Side-chain replacements in a minibinder against an AraC/XylS-type protein

The target is an HTH araC/xylS-type domain-containing protein from Paucilactobacillus hokkaidonensis.

Target sequence: MYLVNTIKNGDDFSVHETNINQFMLCQKIAGSIKQKLDNQIYYSNSPTRILLSQIIEDYNISQSYALDLFQKYYHQSPQAYLIKLKLNAAKNLLRQPQTHINEVAERLAYSDPSHFSREFKKHFKMTPKEYMKQEDL

Starting binder sequence: SEEELMEAYQKQIQKMKTRLEDLIKAYQKEDDKEKSAKIKQDVEDAAKELEEFIDQFIEKFYLNQ

Computed backbone of the complex, before any changes:
Amino acid sequence: MYLVNTIKNGDDFSVHETNINQFMLCQKIAGSIKQKLDNQIYYSNSPTRILLSQIIEDYNISQSYALDLFQKYYHQSPQAYLIKLKLNAAKNLLRQPQTHINEVAERLAYSDPSHFSREFKKHFKMTPKEYMKQEDL
Amino acid sequence: SEEELMEAYQKQIQKMKTRLEDLIKAYQKEDDKEKSAKIKQDVEDAAKELEEFIDQFIEKFYLNQ
């Protein structure tokens, strides 16, 4: 098989291929993070902390390279992305009938409800309790 | 749903990537000078279109949350 980097008439499209492949890899990693979180929330009896290092290692790239890709394409770290996913999921969980904030924090694997409430308020500019009281229109 | 919309975008990105790859292969195989130049332009246009669509995807799903 002839090598991919053969140049024809001085034309080399490898930059486009590299950029697209980098994005596709970043998208796959982000998808794996979301899939692991969804499995933890909806299919696990014992929620555990998601190990981003293990998810990244499964793609056979370094942790620093994965960080560079996320900064380049998503303008955030993989950890920041996971936190946003957890907090967005928290909104749905908090809307369920007879929900307790402690149970939501536990399902999302926060060490304690106070930490969850602080991150939720930092992200959404209101506490989980305030969010639960909002009237649907 | 947002999940269905994200999946639709991902499917479109994959389709556009496949088309770009096919165009690059066609460019590499074409010996006719005028046909080759047209395929080269199609490659450049397809690459730009895909990069712009990826930017829209990132903006929609990862930057404005």

All structures and binding effects described here are computed predictions, and none has been measured.

Problem: What does E44G, in the binder's second helix, do to the starting design?

Solution: It is predicted to be tolerated, and the starting design stays the running best. Glutamate and glycine both only graze target F13, so the side chain seems to contribute little in this design.

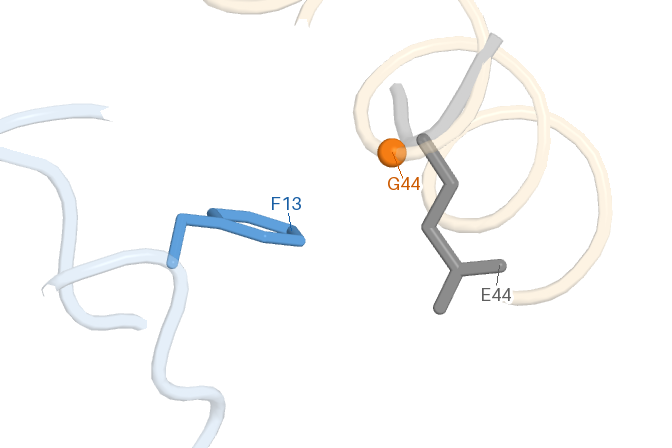
E44G beside target F13, with the old side chain gray, the new one orange and target residues blue. These views use one predicted model apiece and draw its polar contacts as dashes; the discussion ignores those that don't recur across predictions.

Problem: How does I54L, also in the second helix, compare with the running best?

Solution: The mutant is predicted to bind more weakly and is dropped. Binder I54 rests against target F23, whereas the leucine version has no reliable docked position. The two side chains are isomers, which suggests that shape matters here as well as hydrophobicity.

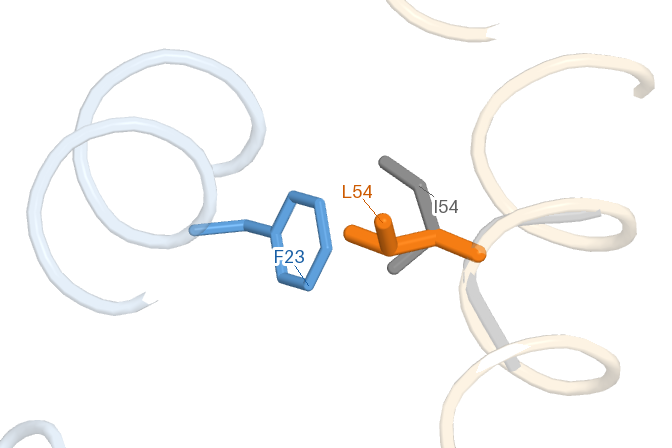
I54L near target F23, with the mutant laid onto the earlier design's pose.

Problem: What follows from Q10H/Q65E, in the first helix and at the C-terminus?

Solution: The pair underperforms in silico and is set aside. Binder Q10 lies against target Q27, while binder Q65 only brushes target K84 and N88. The mutant cannot be placed with confidence, and neither replacement can be blamed individually.

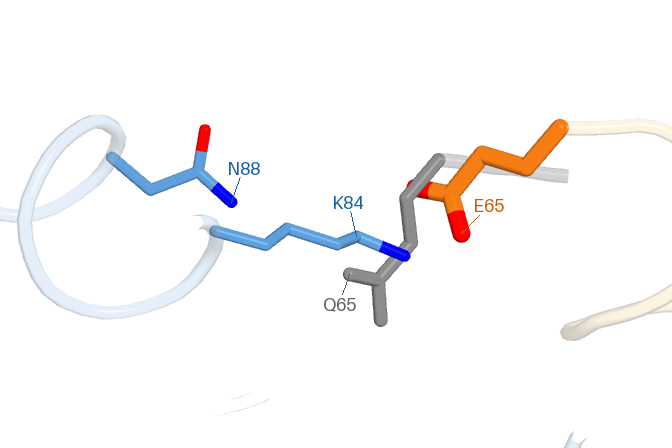
Q65E with target K84 and N88.

Problem: How does the binder respond to Q28K/L63G?

Solution: Predicted binding is about the same, so the running best stands. In the first helix, binder K28 packs against target V4, which the glutamine only skims. Glycine in the final loop gives up the leucine's contact with target H75, while binder I13 picks up target M24. Gains and losses may cancel.

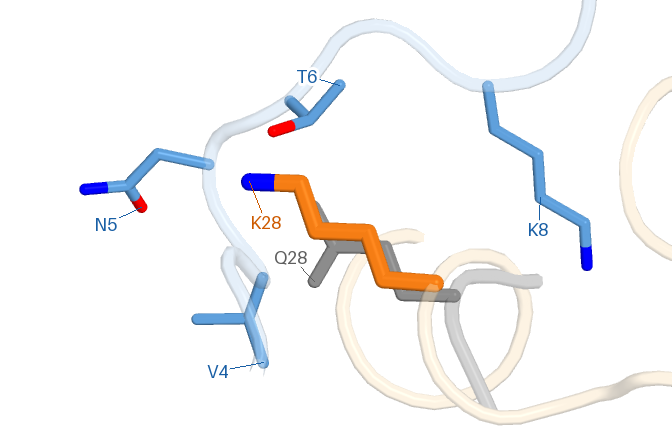
Q28K with target V4, N5, T6 and K8.

Problem: What is the effect of E51N/I58W in the second helix?

Solution: The combination is predicted to be damaging and is not kept. In the running best, binder E51 hydrogen-bonds to target H16, and binder I58 sits among target F23, Y73 and Y74. The mutant docks uncertainly, perhaps because asparagine is too short or tryptophan too bulky.

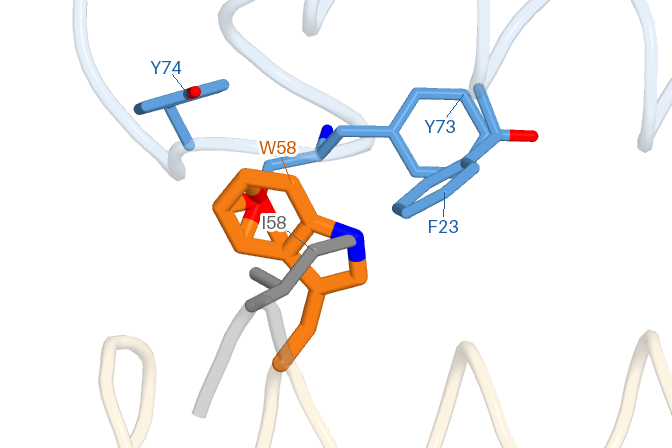
I58W with target F23, Y73 and Y74.

Problem: How does K40L/E51K fare?

Solution: It is predicted to bind more weakly and is discarded. Leucine cannot make the salt bridge from binder K40 to target D11, and lysine reverses the charge of the residue that hydrogen-bonds to target H16. Either could explain why no convincing complex emerges.

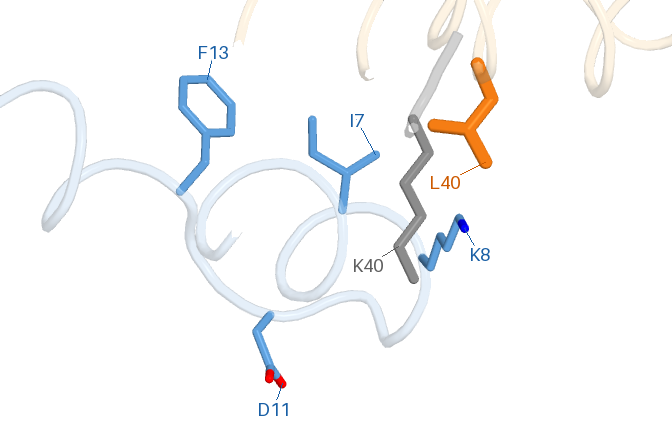
K40L with target I7, K8, D11 and F13.

Problem: What does I58W do alone?

Solution: It underperforms in silico, leaving the running best unchanged. This replacement suffices to unsettle the modelled complex, so E51N need not have caused the earlier loss. The space bounded by target F23, Y73 and Y74 probably suits isoleucine better than a large, rigid indole.

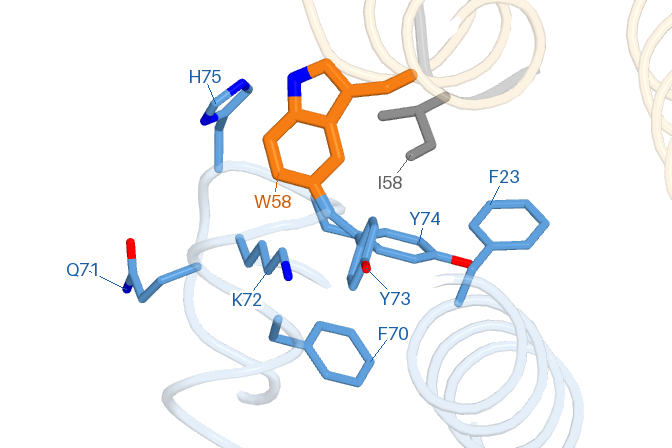
I58W with target F23 and the stretch from F70 to H75.

Problem: What happens with K40L/F57V?

Solution: Predicted binding is weaker, and the mutant goes no further. It removes both the lysine paired with target D11 and the ring lying against target F23, and its placement is uncertain. K40L appears only alongside other replacements, so its own cost is unknown.

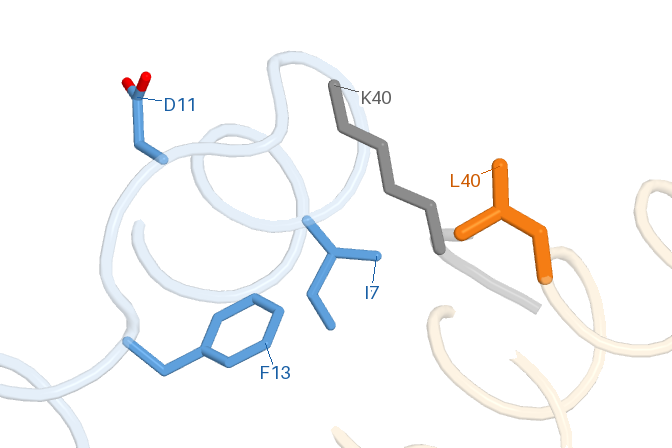
K40L with target I7, D11 and F13.

Problem: How does F57I compare with the running best?

Solution: This replacement is predicted to be damaging and is rejected. Binder F57 packs against target F23, but with isoleucine the binder finds no dependable pose. Together with the valine mutant, this suggests that a branched aliphatic group substitutes poorly for an aromatic ring here.

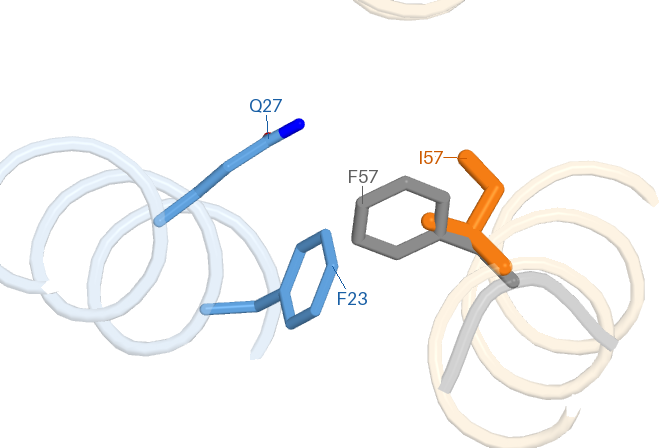
F57I with target F23 and Q27.

Problem: What comes of Q10E/A47L, one replacement in each helix?

Solution: The mutant outperforms the starting design in silico and becomes the running best. Binder E10 touches target Q27 more lightly than the glutamine does. Binder L47 keeps the alanine's contact with target H16 and can also reach target F13. Extra nonpolar packing is a plausible cause, though the two replacements are not separated.

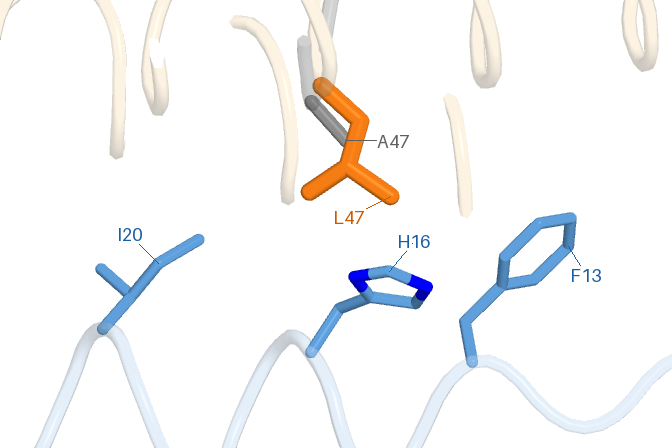
A47L with target F13, H16 and I20.

Problem: What does Y62F, near the end of the second helix, change?

Solution: The mutant is predicted to bind more tightly, and F62 is carried forward. Both rings pack against target Y74 and Y81. Elsewhere, binder E51 now packs against target H16, and binder I58 loses target Y74. These contacts do not clearly explain the gain, although the hydroxyl may be costly to bury between aromatic rings.

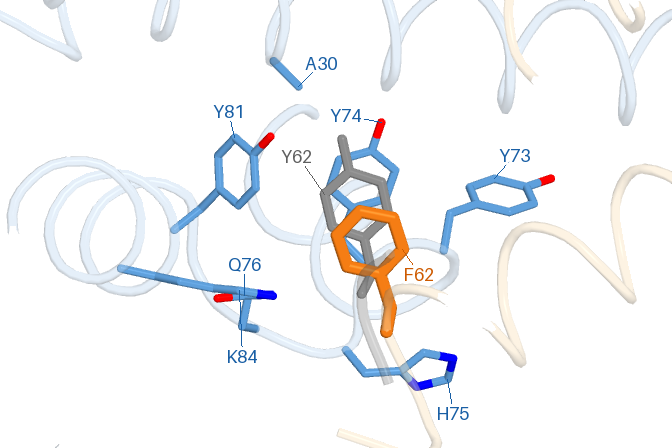
Y62F with target A30, Y73 to Q76, Y81 and K84.

Problem: How does Y27F/L47A affect the running best?

Solution: It underperforms in silico and is not adopted. In the first helix, binder Y27 packs against target K8 and F13 and has a backbone hydrogen bond with K8, whereas phenylalanine retains only F13. Binder A47 still meets target H16 but loses F13. New contacts from binder I13 to target M24 and binder E51 to target I20 apparently do not compensate.

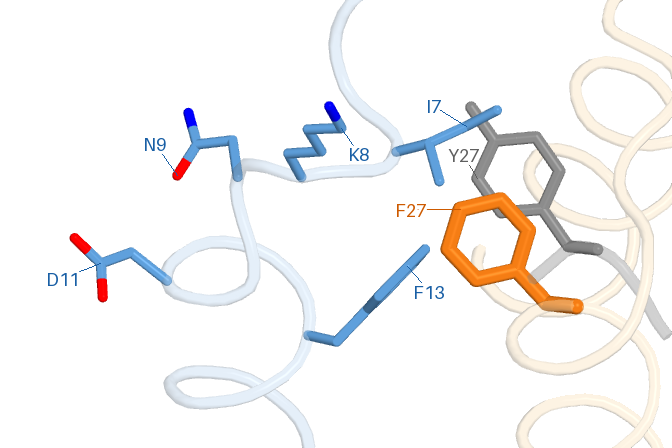
Y27F with target I7, K8, N9, D11 and F13.

Problem: What is the result of E44G/E51L?

Solution: The pair is predicted to be tolerated, with no clear gain, and is not retained. Binder L51 keeps the glutamate's contact with target H16 and adds the hydrophobic target residues L3, V4, I7 and I20. Binder K48, E52 and I54 also reach the target's N-terminal region. However, binder G44 and Y27 both lose touch with target F13, which may offset the broader packing.

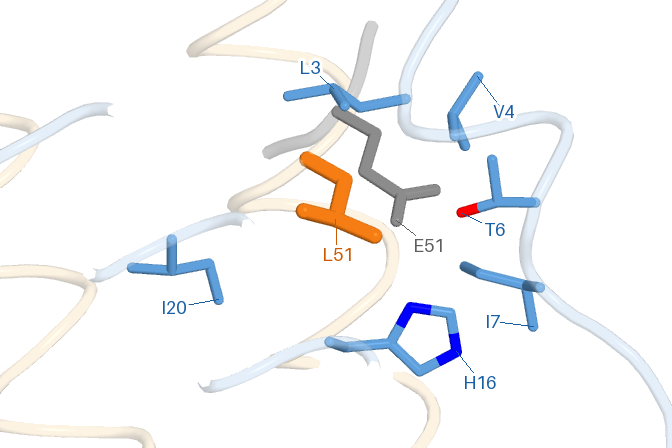
E51L with target L3, V4, T6, I7, H16 and I20.

Problem: How does the design respond to E10D/L47E?

Solution: It is predicted to bind far more weakly, and the running best stays. Binder D10 forms a hydrogen bond with target Q27, which the glutamate only grazes. Binder E47 keeps target H16 but loses F13 and brings a negative charge close to target E17. Repulsion and lost nonpolar packing are likely causes, though E10D may contribute.

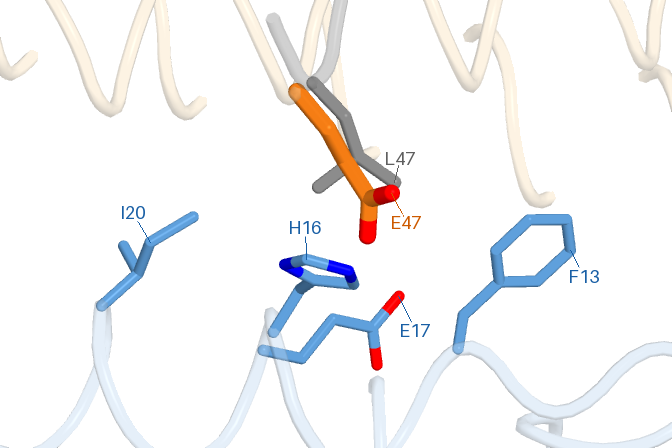
L47E with target F13, H16, E17 and I20.

Problem: What does E3I/Q14L do in the first helix?

Solution: It performs about level with the running best in silico and is not carried forward. Replacing binder E3 removes a salt bridge to target K34 but also a close approach to negatively charged target D38, so the effects may balance. Binder position 14 only brushes target M24 with either side chain.

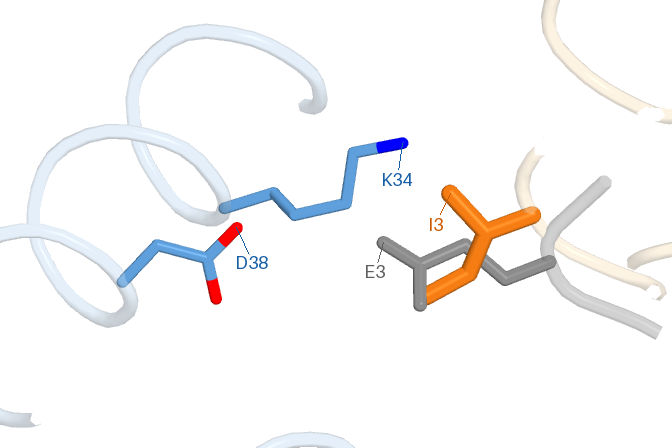
E3I with target K34 and D38.

Problem: How does L50Q/I58M fare in the second helix?

Solution: The combination is predicted to be severely damaging and is dropped. Binder L50 packs against target I20, and binder I58 against target F23 and Y73, while the mutant has no trustworthy pose. A polar amide probably suits I20 poorly, and flexible methionine may fit less snugly than isoleucine. Their shares of the loss are unknown.

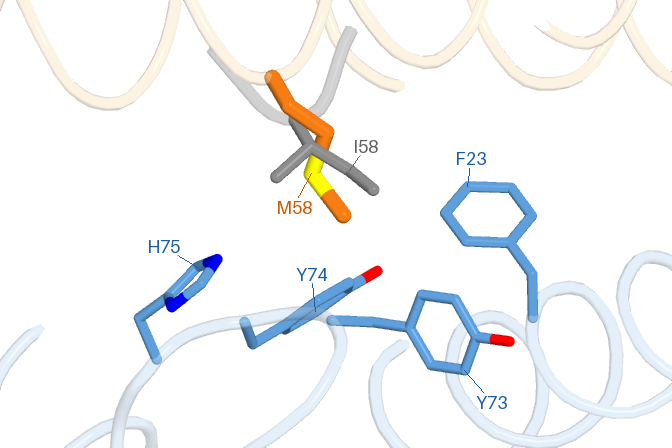
I58M with target F23, Y73, Y74 and H75, the mutant laid onto the earlier design's pose.

Problem: What is the effect of E51L/F57Y?

Solution: The mutant is predicted to bind more tightly and takes over as the running best. The binder shifts, and its L51 packs against target L3, V4, I7 and I20 in place of the glutamate's contact with H16. Binder Y57 keeps an aromatic ring on target F23, and binder L47 trades target F13 for I7. Covering the hydrophobic patch plausibly helps, but E51L gives no clear gain when paired with E44G, so it cannot take sole credit.

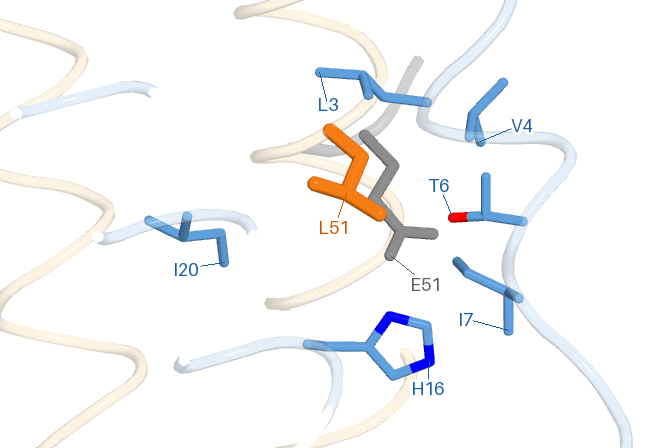
E51L with target L3, V4, T6, I7, H16 and I20.

Problem: What follows from E44G/L47A?

Solution: The mutant underperforms by a wide margin in silico and is discarded. In the running best, binder E44 packs against target F13, and binder L47 against target I7 and H16. Glycine only skims F13 and H16, alanine loses I7, and the binder shifts again. Every mutant that gives up L47 fares worse, which points to that leucine, although E44 may matter more now than at the start.

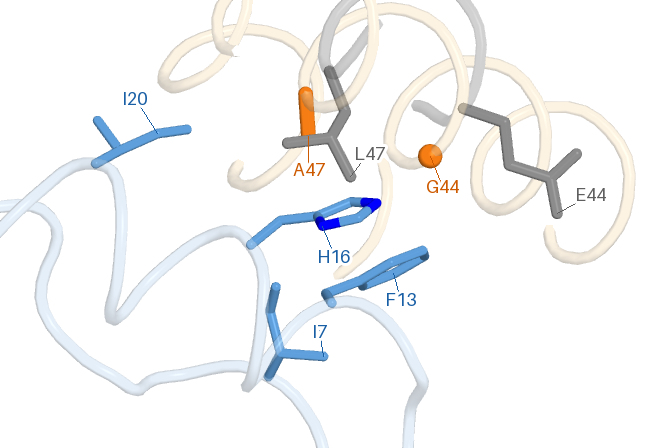
L47A and E44G with target I7, F13, H16 and I20.

The overall best design carries Q10E/A47L/E51L/F57Y/Y62F. It far outperforms the starting design in silico, and its interface is modelled with confidence.

Final binder sequence: SEEELMEAYEKQIQKMKTRLEDLIKAYQKEDDKEKSAKIKQDVEDALKELLEFIDQYIEKFFLNQ

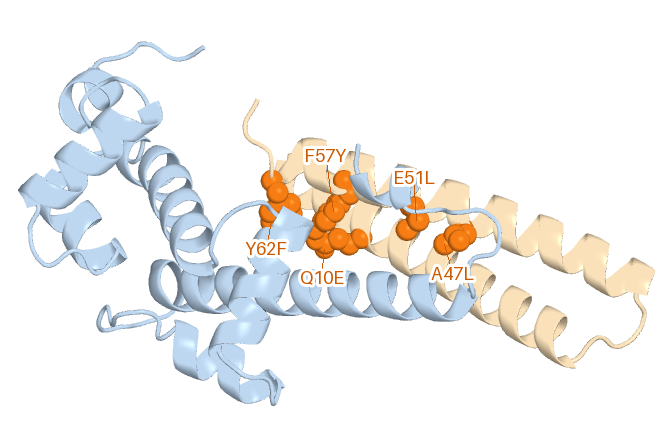
The final complex, with the target pale blue, the binder pale orange and the side chains that differ from the start as orange spheres.

For this target, the predictions favor a largely hydrophobic face on the binder's second helix. Leucines at binder positions 47, 50 and 51 together cover target L3, V4, I7, H16 and I20. Around target F23, the preferred binder residues are isoleucine at 54 and 58 and an aromatic ring at 57. At binder position 62, phenylalanine is favored over tyrosine beside target Y74 and Y81. Binder Y27, K40, V43 and E44 gather around target F13, and binder D55 hydrogen-bonds to the backbone of target L3 and V4, though D55 and V43 are never varied.

The predictions argue against binder replacements I54L, F57I and I58W, each unfavorable alone. On evidence from paired replacements, they also disfavor a small or acidic residue at binder position 47 and a polar one at 50. Binder positions 3, 14, 28 and 63 appear more forgiving.